# Fitting a minibinder to an adenylyltransferase domain

This site asks a binder to solve several chemical problems at once: a strand edge offers backbone hydrogen bonds, nearby helices expose nonpolar side chains, and charged groups need partners if they are to give up their water. It belongs to a PII-uridylyltransferase/glutamine-synthetase adenylyltransferase domain-containing protein from Halothiobacillaceae.

Target sequence: MLYEVDTRLRPDGAGGLLVSSLQGFEQYQKQHAWLWETQALCRARFIAGQNQIAERFATIRRDTLCAPRDPATLKEAVLDMRQKMRAEHGQTGAGETFHLKRGIGGITDIEFMVQYLLLRHAHAHPEIVAFTDNIRQLRALSEAGLLDGELSEQLVTAYQRLRNTSHRRTLNKQSLALPCADFAKERTVVLAAWQQIFEL

Starting binder, 87 residues: MSSLSSDDEWFVIEIDDDDDEFVDFIKELLSSRSARVKRVRIDDGEVTVYEFKNGSSSFYIYIYKKRDKLFILVTTNEDFPLDLLFL

Backbone model:
């Protein structure tokens, strides 16, 4: 049985305005949701607004993330997006340094791996999109049997160190480009995970 | 000047994001899909507002980045009182 009527607000006065705004956002997502918008939705938290919109947003987010996707098409799109981001900021292979966020083995690579696994598996395992932070998402993937538990905790540890360092340097107005050697362990974990998760 | 009525719909999404190029990419895509774009200066920076049609009415997406957070406001109000959210 299709579940249509009970999930929609009925138009009347104020209810009509709520339906129009949320309906417009939902229609935009269905018609225009590109990979990056869906990847961003993995991390999106409702933080303010009317309570009935909060419940509707949660449903729209879950339905969007849990849509069935072809794994090969998804993999290609995620890798292409990451490559486009790298090309725009010129990551060199000769570097003694890497950018904590954008560099190879950095924060963005962890986030892309998590988002790929969520979008690939959420149709069959909707519980994995319950959280919006990367650490809980990594652990949810492990608990669902979709990511090796030891690898998951290694990624959590790397992510925490990279994010904590990035935050501290941003507060001190320092560059996020740091010596590769200072993060050799973290970068090794991230690069190995990248190869394994994307089957490269 | 700006105010909310009981008929206004709005909600705010927060995304942890430290990368300005990601925000710029989002803005480019929203700009290419919106009917109108405007910029609003506030005390802590600039908010970009994108208008989208929803039948005979409009809804608006406001994009604002502060530090390591990206805020996305979705609303039916073209002149949302931003000082209530982004002070």
């Amino acid at each position: 049985m299709l579940y249509e009527v009970d999930t929609r607000l009925r138009p009347d006065g104020a209810g009509g305005l709520l339906v129009s705004s949320l309906q417009g956002f939902e229609q935009y997502q269905k018609q225009h949701a590109w990979l990056w918008e869906t990847q961003a939705l993995c991390r999106a938290r409702f933080i303010a607004g009317q309570n009935q919109i909060a419940e509707r947003f949660a449903t729209i987010r879950r339905d969007t993330l849990c849509a069935p996707r072809d794994p090969a098409t998804l993999k290609e799109a995620v890798l292409d997006m990451r490559q486009k981001m790298r090309a725009e900021h010129g990551q060199t292979g000769a570097g003694e340094t890497f950018h904590l966020k954008r560099g190879i083995g950095g924060i963005t690579d962890i986030e892309f791996m998590v988002q790929y696994l969520l979008l690939r598996h959420a149709h069959a395992h909707p519980e994995i999109v319950a959280f919006t932070d990367n650490i809980r998402q990594l652990r949810a993937l492990s608990e669902a049997g979709l990511l090796d538990g030891e690898l998951s905790e290694q990624l959590v540890t790397a992510y925490q160190r990279l994010r904590n360092t990035s935050h501290r340097r941003t507060l001190n107005k320092q560059s996020l480009a740091l010596p590769c050697a200072d993060f050799a362990k973290e970068r090794t974990v991230v690069l190995a995970a990248w190869q394994q998760i994307f089957e490269l | 000047m700006s105010s909310l009525s009981s008929d206004d719909e709005w909600f705010v999404i927060e995304i942890d994001d430290d990368d300005d190029e990601f925000v710029d990419f989002i803005k480019e895509l929203l700009s290419s899909r919106s009917a109108r774009v405007k910029r609003v200066r506030i005390d802590d920076g600039e908010v970009t507002v994108y208008e989208f049609k929803n039948g005979s009415s409009s809804f608006y997406i406001y994009i604002y980045k502060k530090r390591d957070k990206l805020f996305i406001l979705v609303t039916t109000n073209e002149d949302f009182p931003l000082d209530l959210l982004f002070l």

All structures and outcomes here come from computer prediction, with no laboratory measurement behind them.

Initially, the binder's first strand pairs with the target's strand around R45 to A48, while its first helix covers target W36. Each round modifies the template, meaning the best design so far, and is judged against it. Residues belong to the binder unless marked as the target's.

Round 1. I13F with L30K is predicted to be harmful. In the first strand, F13 keeps target F57 but trades target R45 for A44, and the binder shifts. Helix position 30 loses only a glancing contact, so the bulkier ring is the likelier cause.

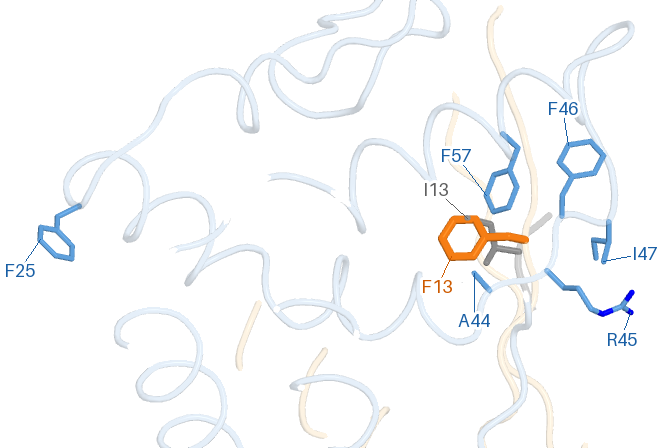
I13F near target A44, R45 and F57, with the old side chain gray, the new one orange and target residues blue. Dashes in these pictures mark polar contacts in a single prediction; the text counts only contacts that most of the models share.

Round 2. F11R and I15R are predicted to be very harmful, leaving no reliable binding arrangement. In the template, these strand residues cover largely nonpolar surface: F11 meets target L22, F25, F46, I53 and F57, and I15 meets target A40, R43 and A44. Burying charges there is probably costly.

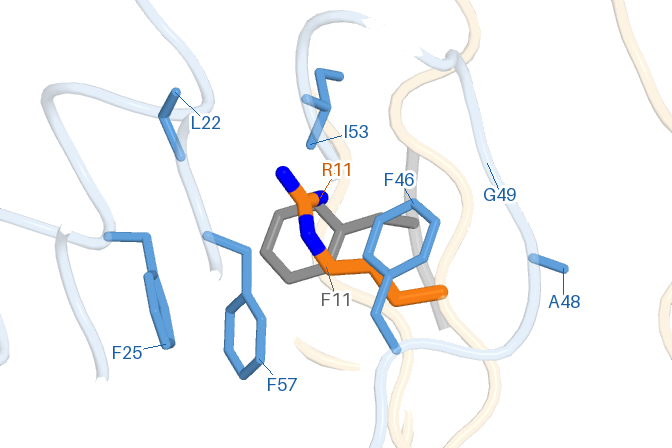
F11R, overlaid on the template's pose, among target L22, F25, F46, I53 and F57.

Round 3. T48S plus F59Y is predicted to be harmless, with no real gain, so the template stays. Strand position 48 has no lasting contact either way. In the fourth strand, Y59 hydrogen-bonds to the backbone of target G24 but exchanges target F25 for S21, perhaps an even trade.

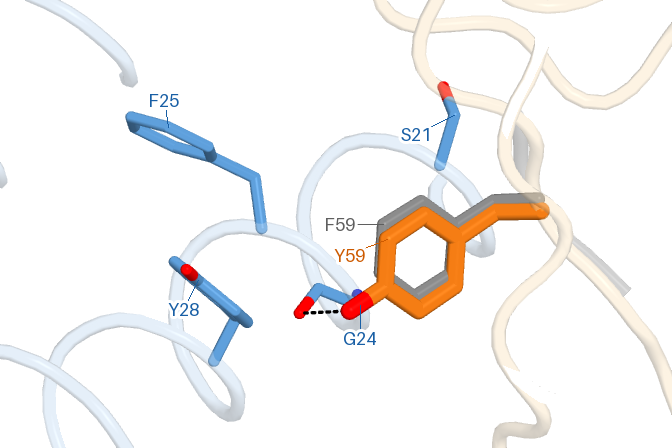
F59Y beside target S21, G24, F25 and Y28.

Round 4. Together, E9M, F11L and E14P are predicted to be very harmful, and the binder cannot be placed reliably. E14 pairs with target R45 through both backbone and charge, whereas proline has neither an amide hydrogen nor a carboxylate. Shrinking F11 or losing E9's hydrogen bond to target S21 may also matter.

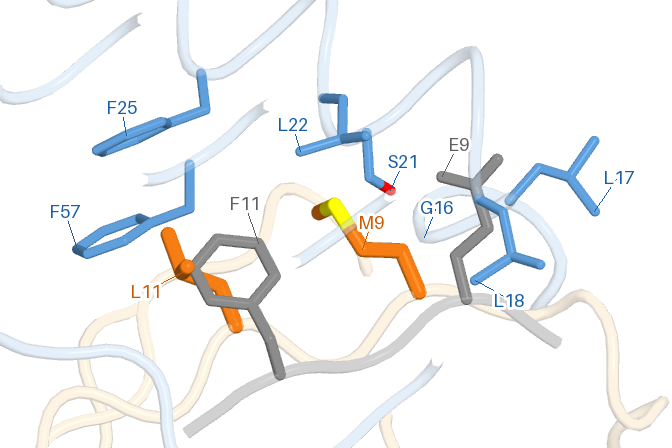
F11L and E9M near target S21, L22, F25 and F57.

Round 5. D18E with I26M is predicted to be helpful, and both enter the template. Loop residue 18, now one carbon longer, forms a salt bridge with target R43, while D17 takes over its former partners, target K101 and R163. M26 rests on target W36 as isoleucine did. The rearranged charge pairs may explain the gain, though neither substitution is tested alone.

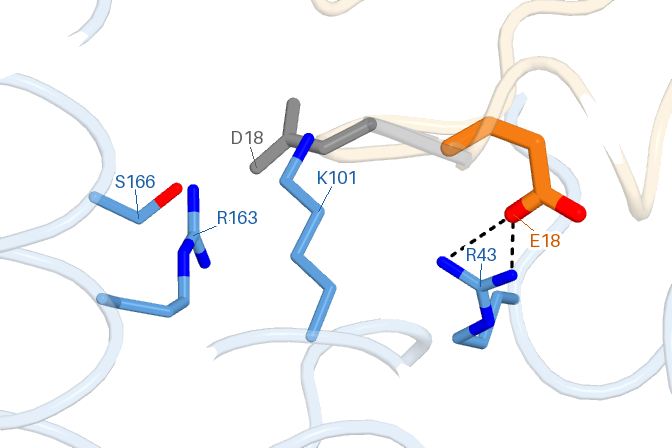
D18E near target R43, K101 and R163.

Round 6. E9I and E21Y are predicted to be very helpful, and both are carried forward. Helix residue 21 gives up a salt bridge with target R102 to lay its ring against target M85 and F112. Loop residue 9 loses hydrogen bonds to target S20 and S21 and only grazes target Q50 and I53. New nonpolar burial is a plausible reason, but the whole binder also moves, and F11 loses some packing.

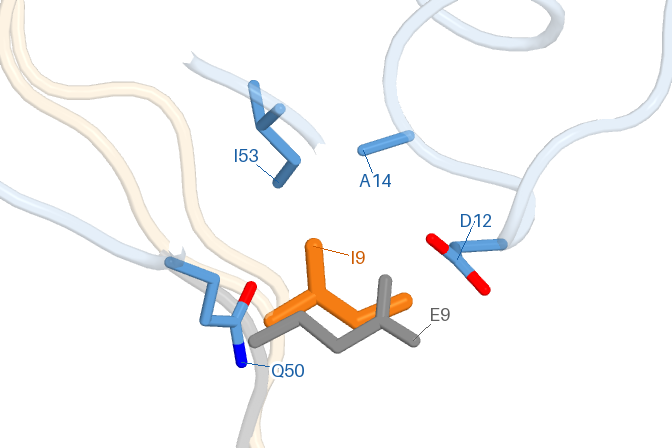
E9I near target Q50 and I53, with the earlier binder overlaid on the variant's pose.

Round 7. The pair E18P and F25Q is predicted to be harmless but is not kept. Proline abandons E18's contacts, including hydrogen bonds to target K101 and Y159, while helix residue 25 moves from target M81 to W36. New salt bridges from D16 and D17 may compensate, as may relief of E18's repulsion with target E111.

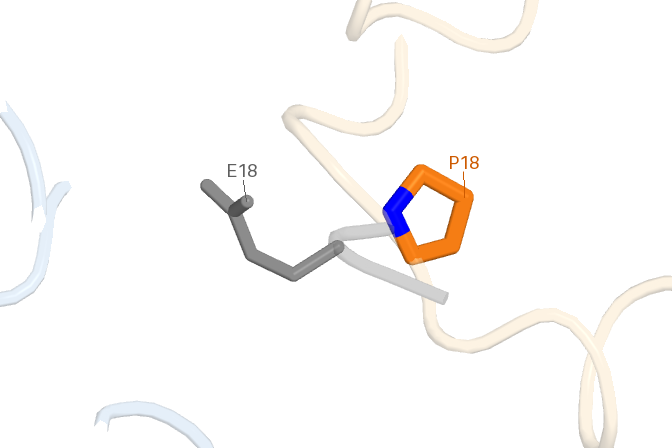
E18P, with the earlier binder overlaid on the variant's pose and no target residue near enough to draw.

Round 8. D8S, R33S and V74L are predicted to be neutral overall, leaving the template unchanged. Loop residue 8 bonds to target Q50 through its backbone, which serine preserves. Helix residue 33 lets go of target S21, G24 and F25, and strand residue 74 loses a marginal contact. That flank appears dispensable.

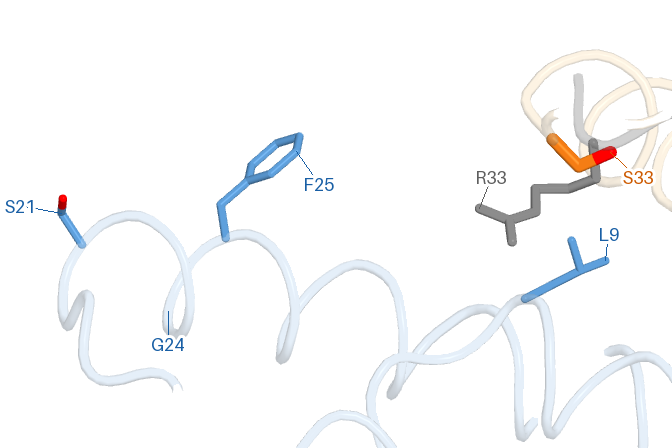
R33S near target S21, G24 and F25.

Round 9. Combining I13F with I15Y is predicted to be very harmful, and no dependable complex emerges. The isoleucines sit against target R43 to F46, with I13 also reaching target F57. Aromatic rings may be too large to let the strands pair.

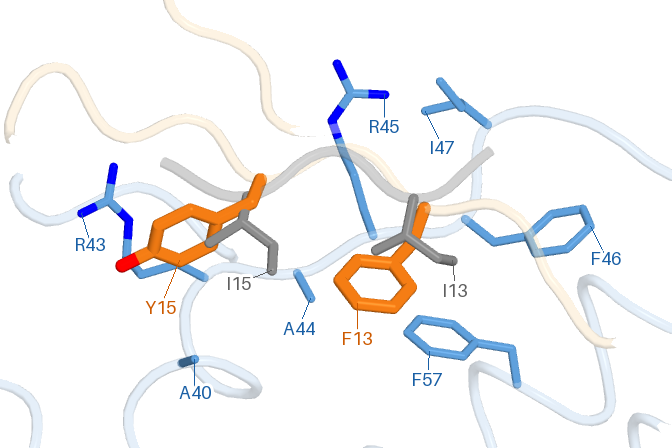
I13F and I15Y beside target R43, A44, R45, F46 and F57.

Round 10. I13Q with E18N is also predicted to be very harmful, leaving the binder's position uncertain. Glutamine brings a polar amide to the position facing target F46 and F57, while asparagine shortens and neutralizes residue 18. Since round 7 tolerates losing E18, suspicion falls mainly on I13Q.

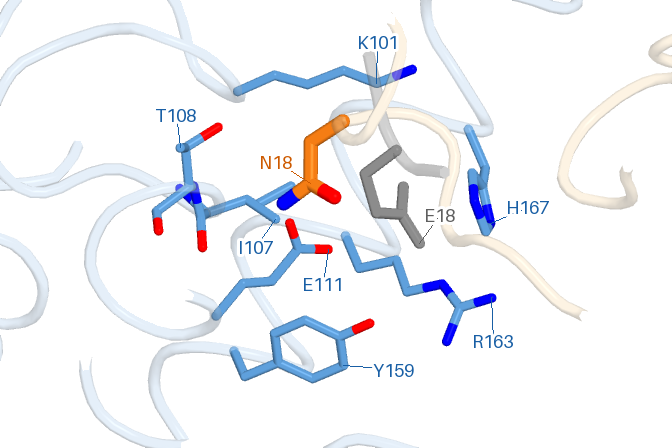
E18N, overlaid on the template's pose, near target K101, I107, E111, Y159 and R163.

Round 11. D20S and F22W are predicted to be harmful. Loop position 20 has no stable contact before or after. In the helix, W22 keeps target W36 and Q39, leaves target R43 and reaches target F112, which Y21 loses. The larger ring may be displacing its neighbor.

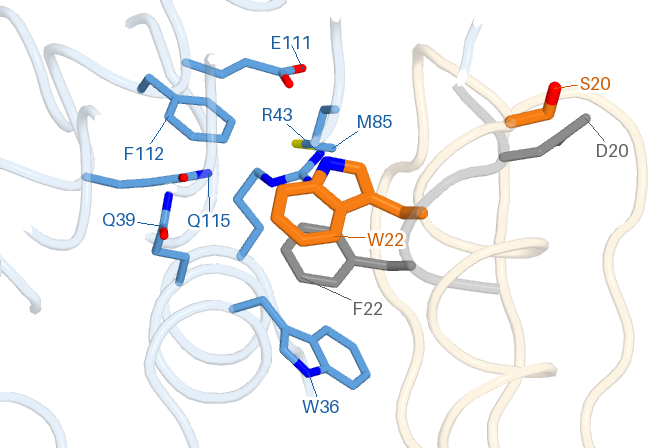
F22W and D20S near target W36, Q39, R43 and F112.

Round 12. The combination of I9T, V12L and E18P is predicted to be very harmful. T9 remains peripheral, L12 keeps valine's backbone bonds and packing with target I47 and A48, and P18 disengages as in round 7. The contacts do not explain so large a drop, although leucine generally favors strands less than valine does.

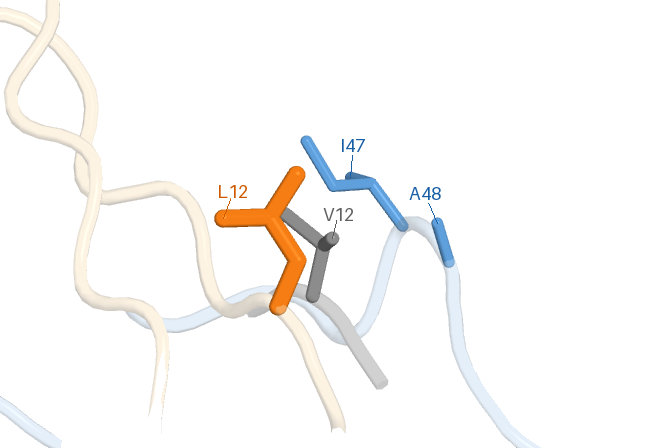
V12L beside target I47 and A48.

Round 13. F22H, I61V and R67G are predicted to be helpful, and all join the template. Where F22 offered only packing, H22 hydrogen-bonds to target W36 and E111 while resting on target Q39 and A40. Strand residue 61 and loop residue 67 lose faint contacts. A compact polar ring seems suited to this partly polar pocket, though the credit cannot be separated.

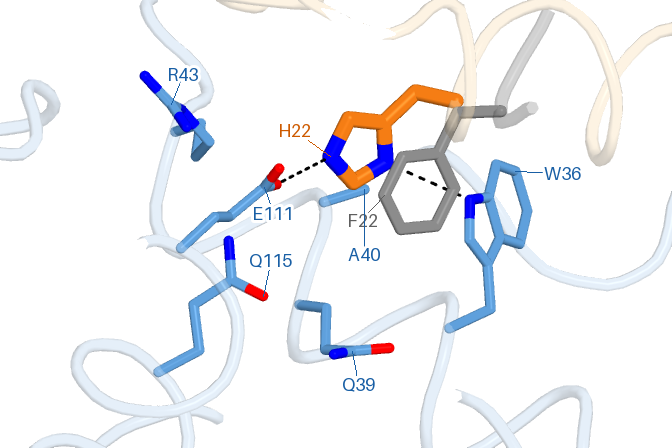
F22H among target W36, Q39, A40 and E111.

Round 14. D8A, M26K and F59Y are predicted to be very harmful. A8 retains the backbone bond to target Q50, K26 brings a charge against target W36, and strand residue 59, previously free, touches target V5. The binder shifts, and D16 loses its backbone pairing with target R43. Either K26 or Y59 could be responsible, since round 3 tolerates F59Y in a different pose.

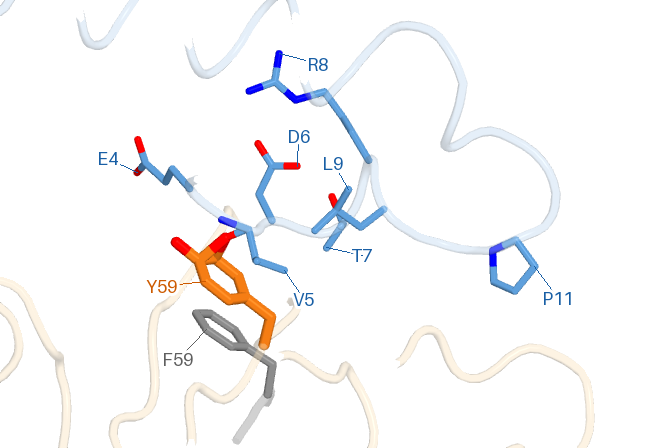
F59Y near target E4, V5, D6 and T7.

Round 15. Taken together, I9Y, F11E and L29E are predicted to be very harmful. Y9 gains packing against target V5 and I53, but E11 now holds a carboxylate against target F46 and I53, and helix residue E29 puts another by target W36. Stripping water from these charges probably costs more than the ring repays.

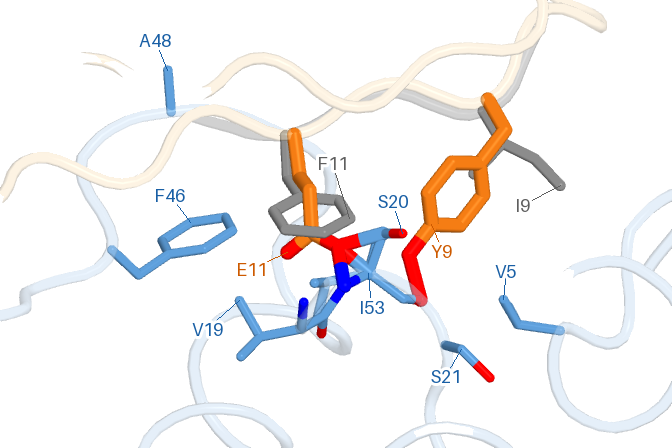
F11E and I9Y near target V5, F46 and I53.

Round 16. V12L with E18P is predicted to be very harmful. L12 again preserves valine's contacts, while P18 forfeits a salt bridge to target R43 and hydrogen bonds to target K101, N134 and Y159. Comparison with rounds 7 and 12 points toward leucine or the combination, though E18 may matter more in this template.

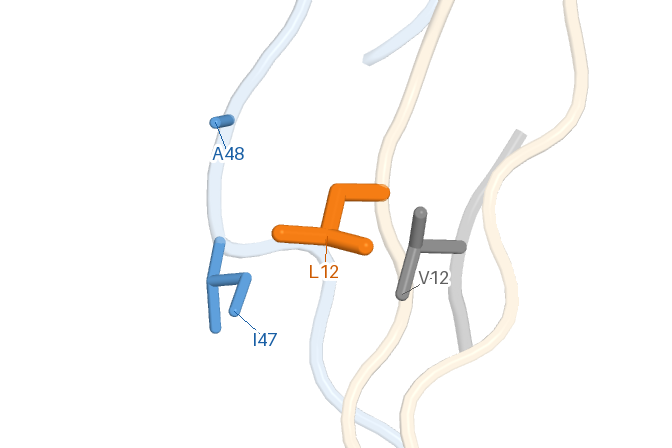
V12L next to target I47 and A48.

The best design overall comes from round 13. It carries E9I, D18E, E21Y, F22H, I26M, I61V and R67G, and its predicted interface is far better than the starting one.

Final sequence: MSSLSSDDIWFVIEIDDEDDYHVDFMKELLSSRSARVKRVRIDDGEVTVYEFKNGSSSFYVYIYKKGDKLFILVTTNEDFPLDLLFL

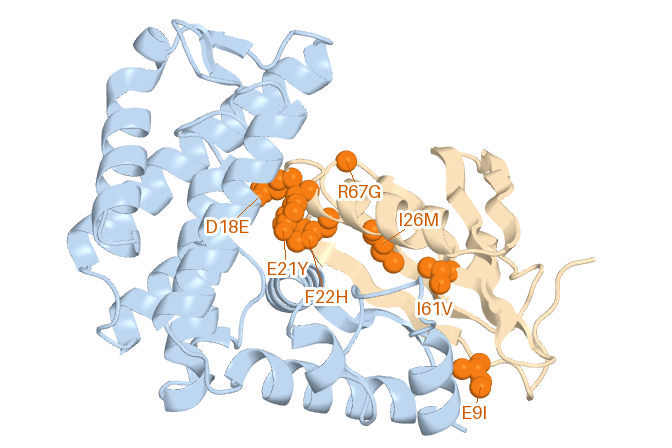
The final complex, with the target pale blue, the binder pale orange and side chains that differ from the start as orange spheres.

The predictions favor a binder whose first strand pairs with target R43 to A48. That strand carries nonpolar F11 against target F46 and I53, beta-branched V12, I13 and I15, and acidic E14 and D16 facing the target's arginines. In the following loop, glutamate at 18 reaches target R43 and Y159, although an earlier template tolerates its loss. On the helix, the favored set is tyrosine at 21 against target M85 and F112, histidine at 22 bonding to target W36 and E111, and nonpolar residues at 25 and 26 over target W36, with glutamine also tolerated at 25 in one variant.

The predictions disfavor designs with charge at 11 or 15, a polar residue at 13, larger rings at 13, 15 or 22, proline in the pairing strand, or V12L together with E18P. Each of these warnings is an inference from substitutions made in combination.